# Reading the interface of a minibinder for a YdhG-like protein

A tryptophan in a loop is the most distinctive residue of this site on the target, a YdhG-like domain-containing protein from Rhodobacterales. The site also includes lysine, arginine and histidine side chains, and the design facing it is a helical minibinder of 71 residues. All structures and effects on binding described here are computed predictions, with no laboratory measurement behind them.

Target sequence: MSEGVSSFADTQPMPDLPDDIQTQVKKWPAPAQAHFTALRGIVHEVAQRAEIGGLTETLKWGQPSWLPTRPRIGSTLRCDWHETAPQRLSLYVHCQTTLAETMRTLYPGAFAYEGNRALHLALDAPLPEATIDHCALLTLTYHRKSA

Starting binder: QRFLDMALDYVERKRKQANPRERPIVDMIERLLREGDFERLMALLMAGDSGDEDARDASDIISDMLNEYQQ

A model of the two together, with the target as the first chain:
Amino acid sequence: MSEGVSSFADTQPMPDLPDDIQTQVKKWPAPAQAHFTALRGIVHEVAQRAEIGGLTETLKWGQPSWLPTRPRIGSTLRCDWHETAPQRLSLYVHCQTTLAETMRTLYPGAFAYEGNRALHLALDAPLPEATIDHCALLTLTYHRKSA
Amino acid sequence: QRFLDMALDYVERKRKQANPRERPIVDMIERLLREGDFERLMALLMAGDSGDEDARDASDIISDMLNEYQQ
Repeated sequence: MSEGVSSFADTQPMPDLPDDIQTQVKKWPAPAQAHFTALRGIVHEVAQRAEIGGLTETLKWGQPSWLPTRPRIGSTLRCDWHETAPQRLSLYVHCQTTLAETMRTLYPGAFAYEGNRALHLALDAPLPEATIDHCALLTLTYHRKSA
Repeated sequence: QRFLDMALDYVERKRKQANPRERPIVDMIERLLREGDFERLMALLMAGDSGDEDARDASDIISDMLNEYQQ
């Protein structure tokens, strides 16, 4: 089949990490930075594959955040590391969505869930990449009307 | 009262994390809390996931505040 170059030509390069996010993430321990880097790659790949029309990557309340640039496409995914729980990286979804409930139903063992917004990932284990891929898809397309 | 004290403590912690665009959002939420305008706070929460960026940011912090109180 076509050369590997064709595959790369069909996707947009991932943008450079915004400086403010880089400054914030550099404060985290190295395992959290590694998990963040892998997570970011998955989120950008999902955004491209789902054709959401742009991904906004910013800090919200000091937390790296991803949301569709266009309105009414999806919900925000946030990520943070807290020194009070140094062994984990946390993902957050909006508590007024059904996202955490859906994820808990589909993937009850993939994360440590807290309330209806938090999905905690252990820093001493590999990311559950396929699960995170699907959860990011659900989040970033949450408001998109089904065909 | 107990909720108001915890909510104002939460808001102050978020003010320390807020950038210049986020600071007016924090100030608005603090004002609504001190005025007891819970109807408007709930309206912000309910509209925010589908609203503009400021509405979404306000909704996020209100939802986080309520989640912390319930813990």

At the outset, binder residues A18, E22, I25, V26 and I61 gather around the target's W61. The binder's E53 and D57 form salt bridges with target K60, its D64 pairs with target R78 and R117, and its D49 hydrogen-bonds to target S75 and H143. Each round makes substitutions in the parent, meaning the best binder so far, and is judged against it.

## Round 1: E53A

What happens when a glutamate in helix 4 shrinks to alanine?

Result: The variant is expected to be a weaker binder, so the parent stays. E53 forms a salt bridge with target K60, whereas alanine makes no lasting contact. The charge pair appears useful even with binder D57 serving the same lysine.

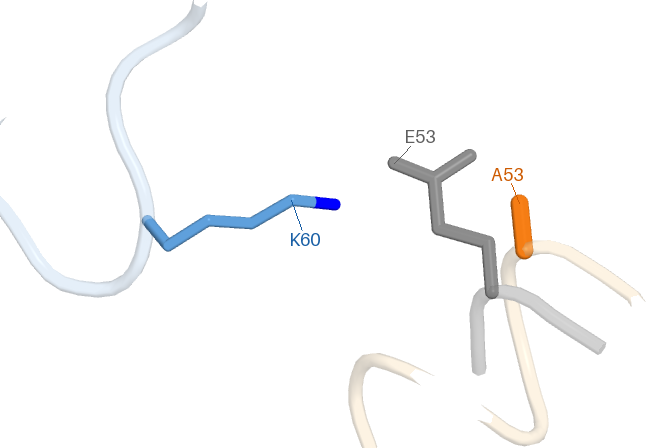
E53A beside target K60, with the old side chain gray, the new one orange and the target blue. Each close-up shows one of several predicted models, with close polar atoms joined by dashes; the text follows the consensus of the predictions, so the two can differ.

## Round 2: V26I and G48E

How does the binder fare with isoleucine in helix 2 and glutamate replacing a loop glycine?

Result: A stronger binder is expected, and both substitutions carry forward. Position 26 rests against target W61 before and after. Where glycine offers no side chain, E48 lies against target H94 and hydrogen-bonds to S75 and H143, taking over those bonds from binder D49. Binder S59 and S63 also gain hydrogen bonds to target H94 and C95, respectively. The contacts point toward E48, but neither substitution is tested alone.

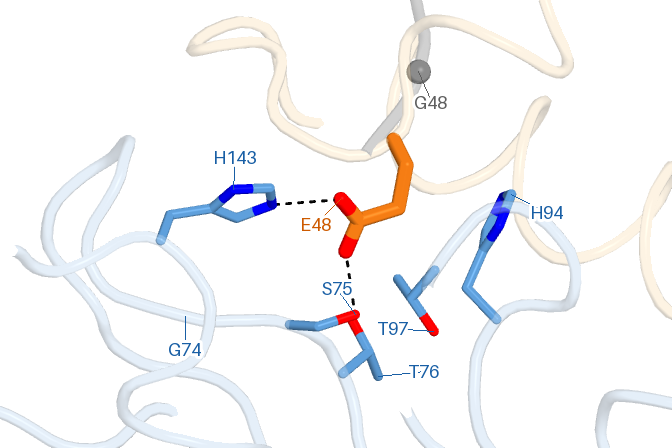
G48E among target S75, H94, T97 and H143.

## Round 3: Q17R and N67S

What follows from arginine in helix 1 together with serine in helix 4?

Result: This design is expected to be a stronger binder and becomes the parent. Q17 only grazes target W61 and G62, while the longer, positive R17 hydrogen-bonds to the G62 backbone and forms a salt bridge with target D80. Position 67 keeps touching target R117. The new charge pair is a plausible cause, though serine may contribute.

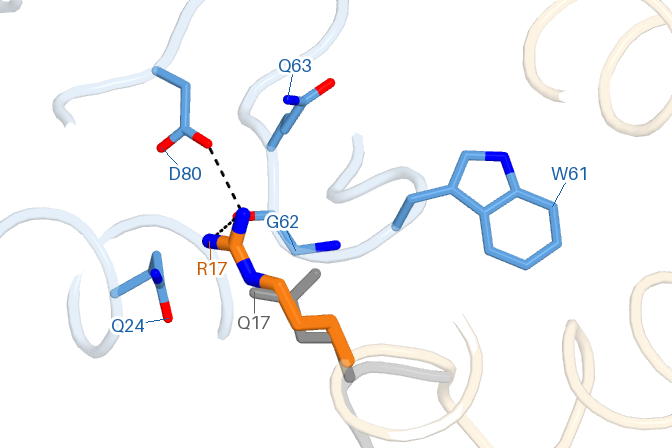
Q17R with target W61, G62 and D80.

## Round 4: D60I

How does exchanging a helix 4 aspartate for isoleucine affect the design?

Result: The exchange is expected to give a stronger binder, and it is kept. D60 hardly reaches target T76, R78 and H94, but I60 settles against target K60, T76 and R78. Binder E22 loses a contact with K60. Lysine and arginine have long hydrocarbon stems, which may explain why a nonpolar side chain suits this charged patch.

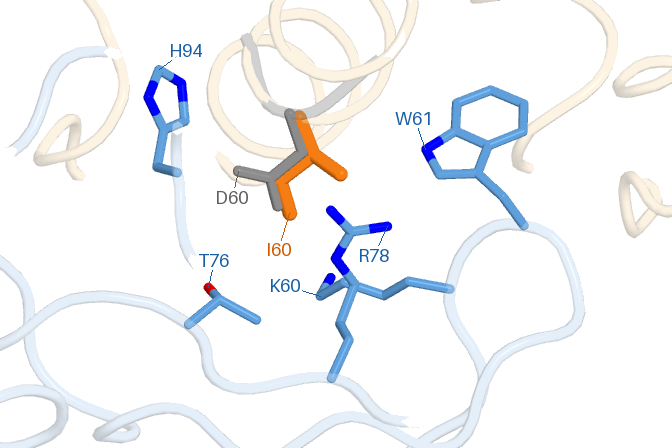
D60I facing target K60, T76 and R78.

## Round 5: E22Q and I60D

What if a helix 2 glutamate becomes glutamine while position 60 returns to aspartate?

Result: A far weaker binder is expected, and the parent stands. Q22 preserves the hydrogen bond to the backbone of target W61, whereas D60 only skims the target residues that isoleucine rests on. This agrees with round 4, although removing the charge at position 22 may add to the loss.

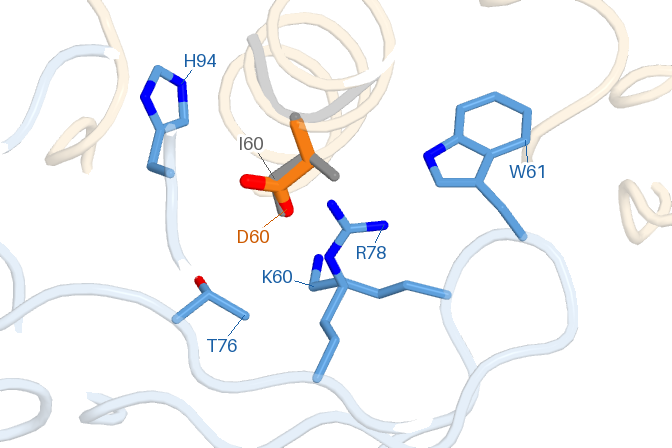
I60D near target K60, T76, R78 and H94.

## Round 6: R56P and Q70M

How does helix 4 respond to a proline and a methionine?

Result: The variant is expected to be a weaker binder and is set aside. P56 makes fuller contact with target L67 than arginine does, and position 70 has no regular partner in either form. Binder S59 loses its backbone hydrogen bond to target H94. Proline lacks a backbone amide hydrogen and may disturb this stretch of helix.

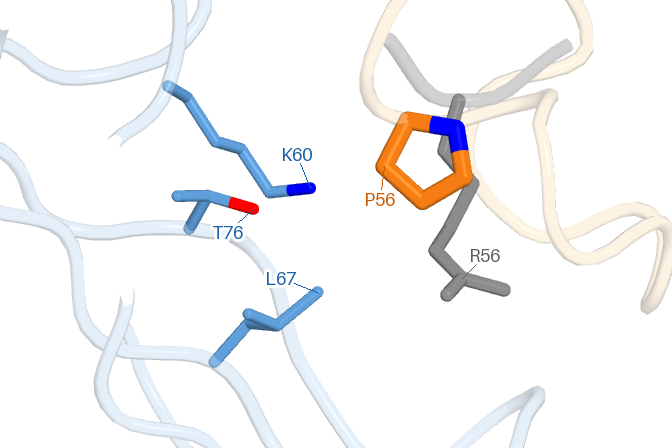
R56P beside target K60, L67 and T76.

## Round 7: S50G and D64K

What comes of glycine in a loop and a charge reversal in helix 4?

Result: Together they are expected to make a far weaker binder, so neither is kept. The variant cannot be placed reliably on the target. In the parent, S50 merely brushes target P71, while D64 bridges target R78 and R117. Lysine would probably repel both arginines, though a more flexible loop could also hurt.

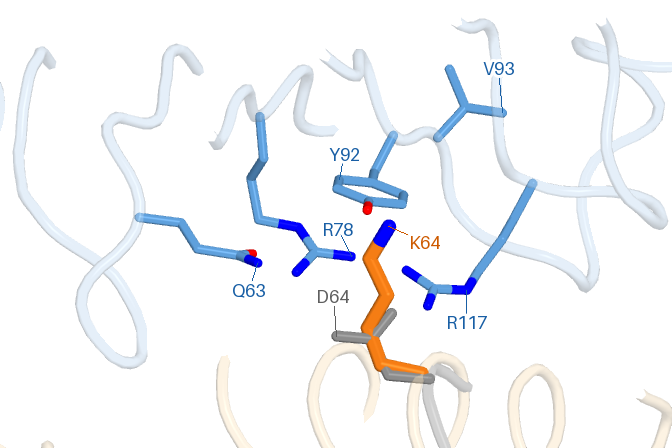
D64K overlaid on the parent's pose, near target R78 and R117.

## Round 8: K14M and S63G

What is the effect of methionine in helix 1 combined with glycine in helix 4?

Result: The pair is expected to yield a stronger binder, the new parent. K14 has only glancing contact with target W61 and Q63, whereas M14 lies against the tryptophan. G63 gives up serine's contact with target H94 and its hydrogen bond to the C95 backbone. Nonpolar contact with the ring could help, but the contacts do not settle which substitution matters.

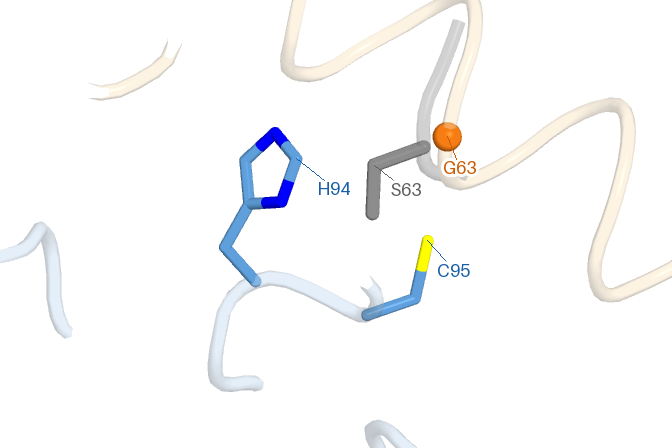
S63G next to target H94 and C95.

## Round 9: M14W and D49S

How do tryptophan in helix 1 and serine at loop position 49 compare with the parent?

Result: The expectation is a far weaker binder, and both are dropped. No dependable bound arrangement emerges. In the parent, M14 meets target W61 and D49 meets target H143. A bulky second ring might crowd W61, or the binder's loop might miss its aspartate; the two cannot be separated here.

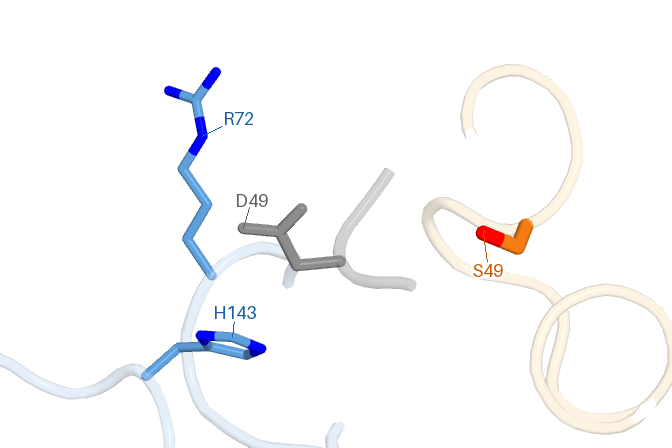
D49S superimposed on the parent's pose, with target R72 and H143.

## Round 10: R17M, E48L and D64N

What happens when charged residues in helix 1, a loop and helix 4 all become neutral?

Result: This variant is expected to be a far weaker binder, leaving the parent in place. Its position on the target is uncertain. Methionine cannot reproduce R17's salt bridge to target D80, leucine cannot make E48's side-chain hydrogen bonds to target S75 and H143, and asparagine lacks D64's charge for target R78 and R117. Any or all of these could be responsible.

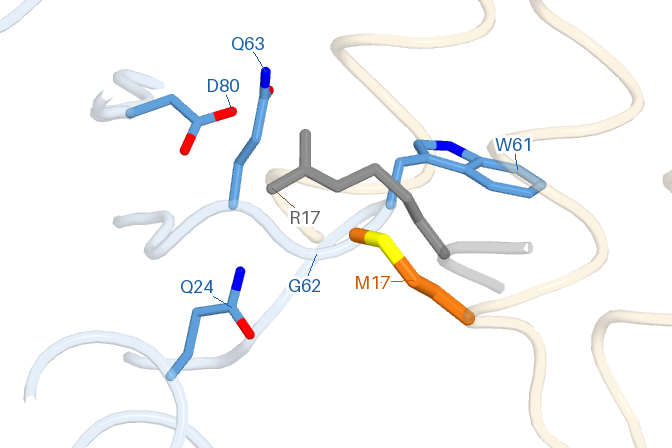
R17M overlaid on the parent's pose, near target W61, G62 and D80.

## Round 11: E48Q, D49E and R56F

How does the design respond to altering both loop acids and adding an aromatic ring to helix 4?

Result: A weaker binder is expected, so none carries forward. Q48 hydrogen-bonds to target H94 instead of S75 and H143, while E49 picks up a bond to H143. F56 leans on target L67 and T76, and binder S67 gains a bond to target N116. However, binder S59 loses its backbone bond to H94, and binder I60 loses touch with T76. The new contacts apparently fail to repay those displaced.

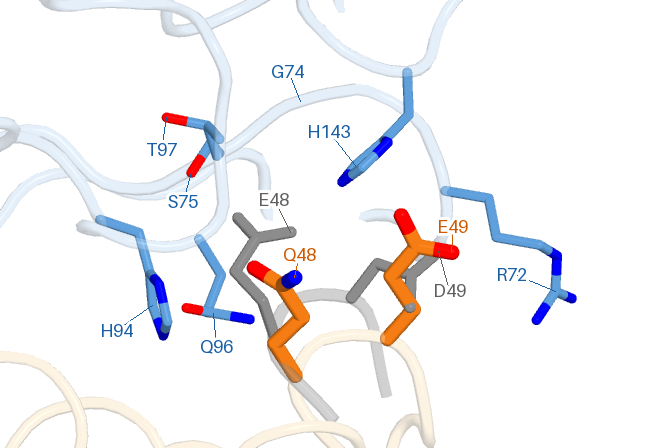
E48Q and D49E among target S75, H94 and H143.

## Round 12: N19D and D64T

What if a loop gains an aspartate while helix 4 trades one for threonine?

Result: The design is expected to be a far weaker binder and is discarded. Position 19 loses its faint contact with target L59. T64 still touches target R117, but the salt bridges to R78 and R117 disappear. Other contacts shift too: at target W61, binder R17 gains contact while A18 loses it and D57 loses a backbone bond. The missing charge at position 64 is a likely cause, consistent with rounds 7 and 10, though none isolates it.

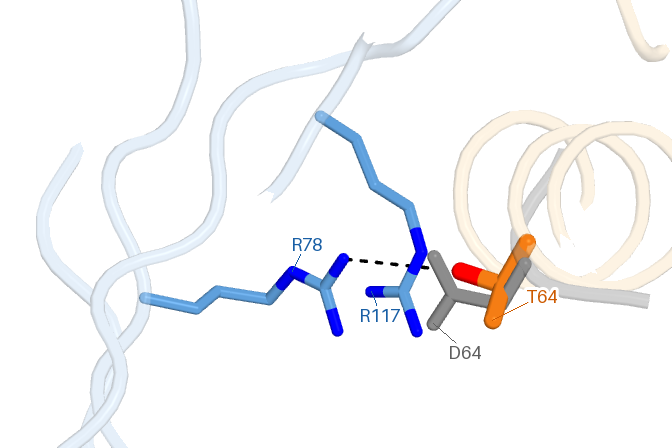
D64T facing target R78 and R117.

## Round 13: M46K

What does lysine do in place of a helix 3 methionine?

Result: The variant is expected to be a comparable binder, and the parent keeps M46. Methionine sits against target Q96, which lysine scarcely contacts. That interaction seems to contribute little.

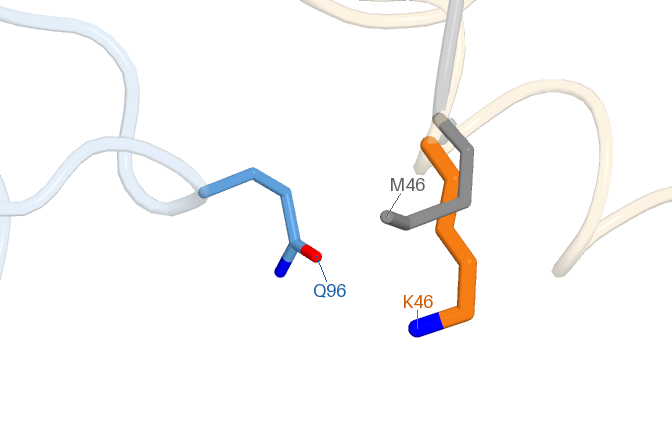
M46K beside target Q96.

## Round 14: I26A, G51D and I61L

How do alanine in helix 2, aspartate in a loop and leucine in helix 4 fare together?

Result: They are expected to make a stronger binder, and all three enter the parent. A26 and L61 both maintain contact with target W61. G51 only brushes target P71, but D51 forms a salt bridge with target R72, and binder E68 gains another with target R117. Better charge pairing may explain the gain, as may an altered fit around the tryptophan.

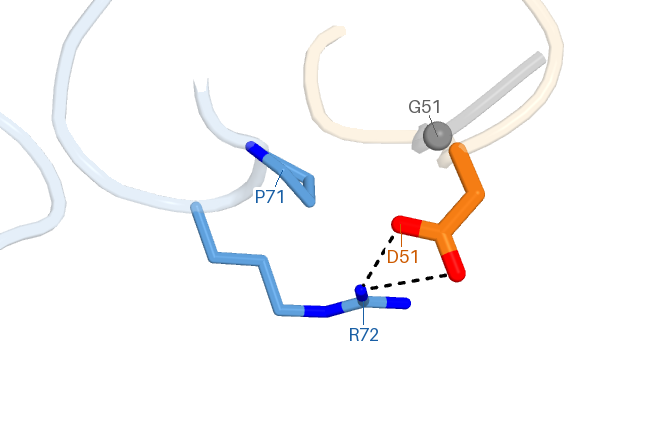
G51D with target P71 and R72.

## Round 15: D49N

What happens when the aspartate at loop position 49 becomes its neutral amide?

Result: Neither a stronger nor a weaker binder is expected, so D49 stays. Asparagine retains contact with target H143, adds a hydrogen bond to it and reaches target R72. The negative charge appears dispensable here, and the extra contacts bring no clear benefit.

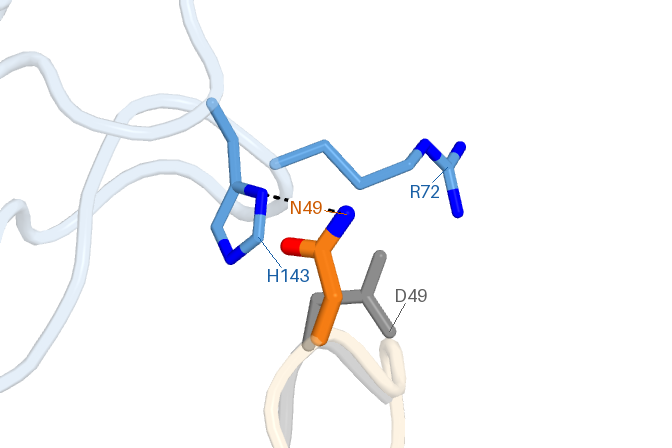
D49N near target R72 and H143.

## Round 16: R21S and D52S

What follows when two charged loop residues become serine?

Result: An about equally strong binder is expected, and the parent is unchanged. R21S removes a positive charge from the vicinity of target K60, and position 52 has no consistent partner before or after. Binder S67 and Q71 gain hydrogen bonds to target R117 and E114, respectively. These changes look helpful, so the contacts do not explain the flat outcome.

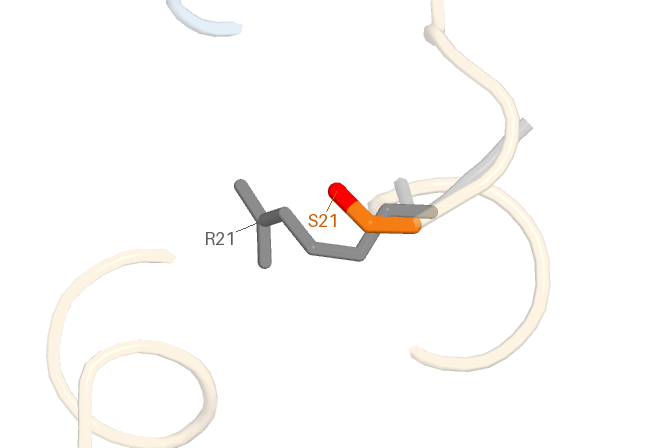
R21S, with no target residue near enough to be shown.

## Round 17: M14K and M46K

How does the binder fare with lysines replacing methionines in helices 1 and 3?

Result: It is expected to be a similarly strong binder, and the methionines remain. K14 now rests against target W61 as M14 does, perhaps through its hydrocarbon stem. K46 again makes little contact with target Q96, and binder E68 loses its salt bridge to target R117. This cautions against crediting round 8 to methionine alone.

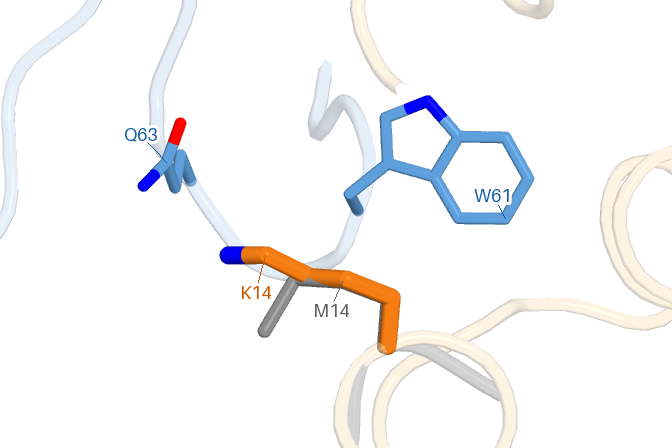
M14K beside target W61 and Q63.

## Round 18: E22A, E48T and D49E

What comes of shortening glutamates in helix 2 and a loop while lengthening a loop aspartate?

Result: A far weaker binder is expected, and none is adopted. The prediction finds no trustworthy placement. Alanine removes the E22 side chain, which meets target K60 and W61, and threonine is probably too short to copy E48's bonds to target S75 and H143. E49 also appears in the setback of round 11, so the blame cannot be assigned to one substitution.

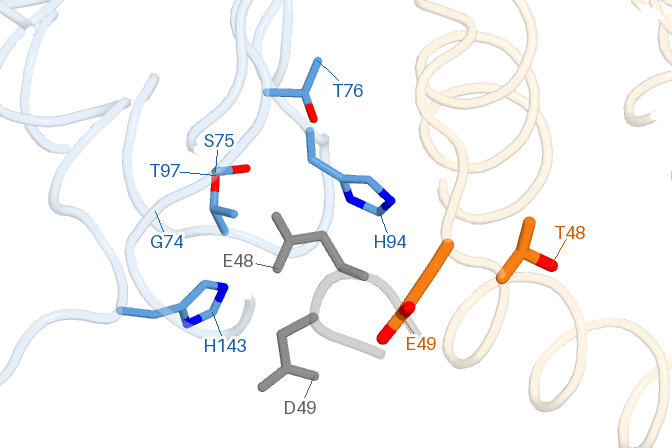
E48T and D49E overlaid on the parent's pose, among target S75, H94 and H143.

## Round 19: M14L, R56K and D57Y

What is the effect of leucine in helix 1 with lysine and tyrosine in helix 4?

Result: The combination is expected to be a far weaker binder, so the parent holds. L14 still meets target W61, and K56 makes fuller contact with target L67. Y57 lies against target K60 but loses aspartate's salt bridge to it, along with a backbone hydrogen bond to W61. Those losses are the likeliest explanation, echoing round 1.

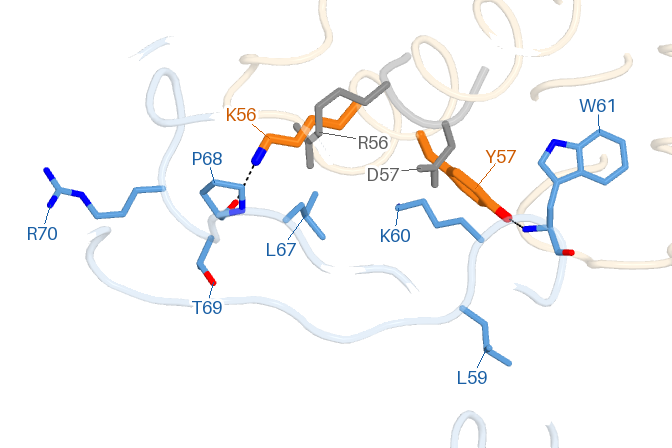
D57Y and R56K near target K60, W61 and L67.

## The final design

The best design overall comes from round 14 and is expected to be a far stronger binder than the start. It carries K14M, Q17R, V26A, G48E, G51D, D60I, I61L, S63G and N67S.

Final binder: QRFLDMALDYVERMRKRANPRERPIADMIERLLREGDFERLMALLMAEDSDDEDARDASILIGDMLSEYQQ

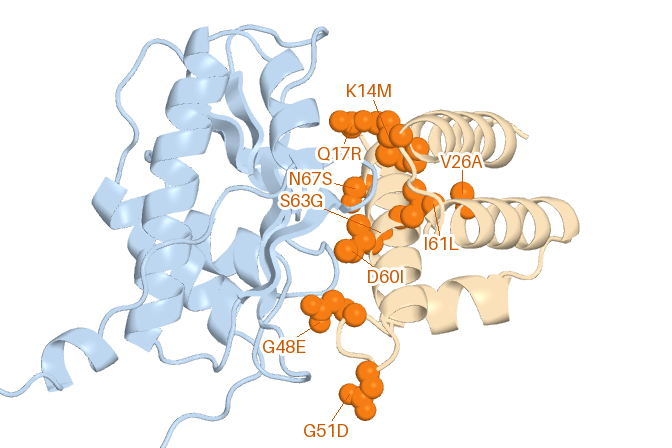
The whole final complex, with the target pale blue, the binder pale orange and side chains that differ from the start as orange spheres.

## What this target wants from a binder

The predictions favor a mostly nonpolar pocket for target W61, built from binder M14, A18, I25, A26, I60 and L61, with E22 hydrogen-bonding to the tryptophan's backbone. Isoleucine over aspartate at position 60 is the one gain traced to a single substitution. Positions 26 and 61 accept more than one aliphatic residue, and position 14 accepts lysine.

Around that pocket, the favored designs complement the target's charges: binder acids at 53 and 57 for target K60, at 64 for R78 and R117, and at 51 for R72, plus binder R17 for target D80. They also place binder E48 within hydrogen-bonding reach of target S75 and H143. Most of these preferences are inferred from combined substitutions. Binder positions 21, 46 and 52 appear more tolerant, and 49 accepts asparagine.

The predictions disfavor designs that remove the acids at binder positions 22, 48, 53, 57 or 64, or that include proline at 56 or tryptophan at 14. Extra contacts alone do not guarantee a stronger predicted binder, especially when existing salt bridges or hydrogen bonds are lost along the way.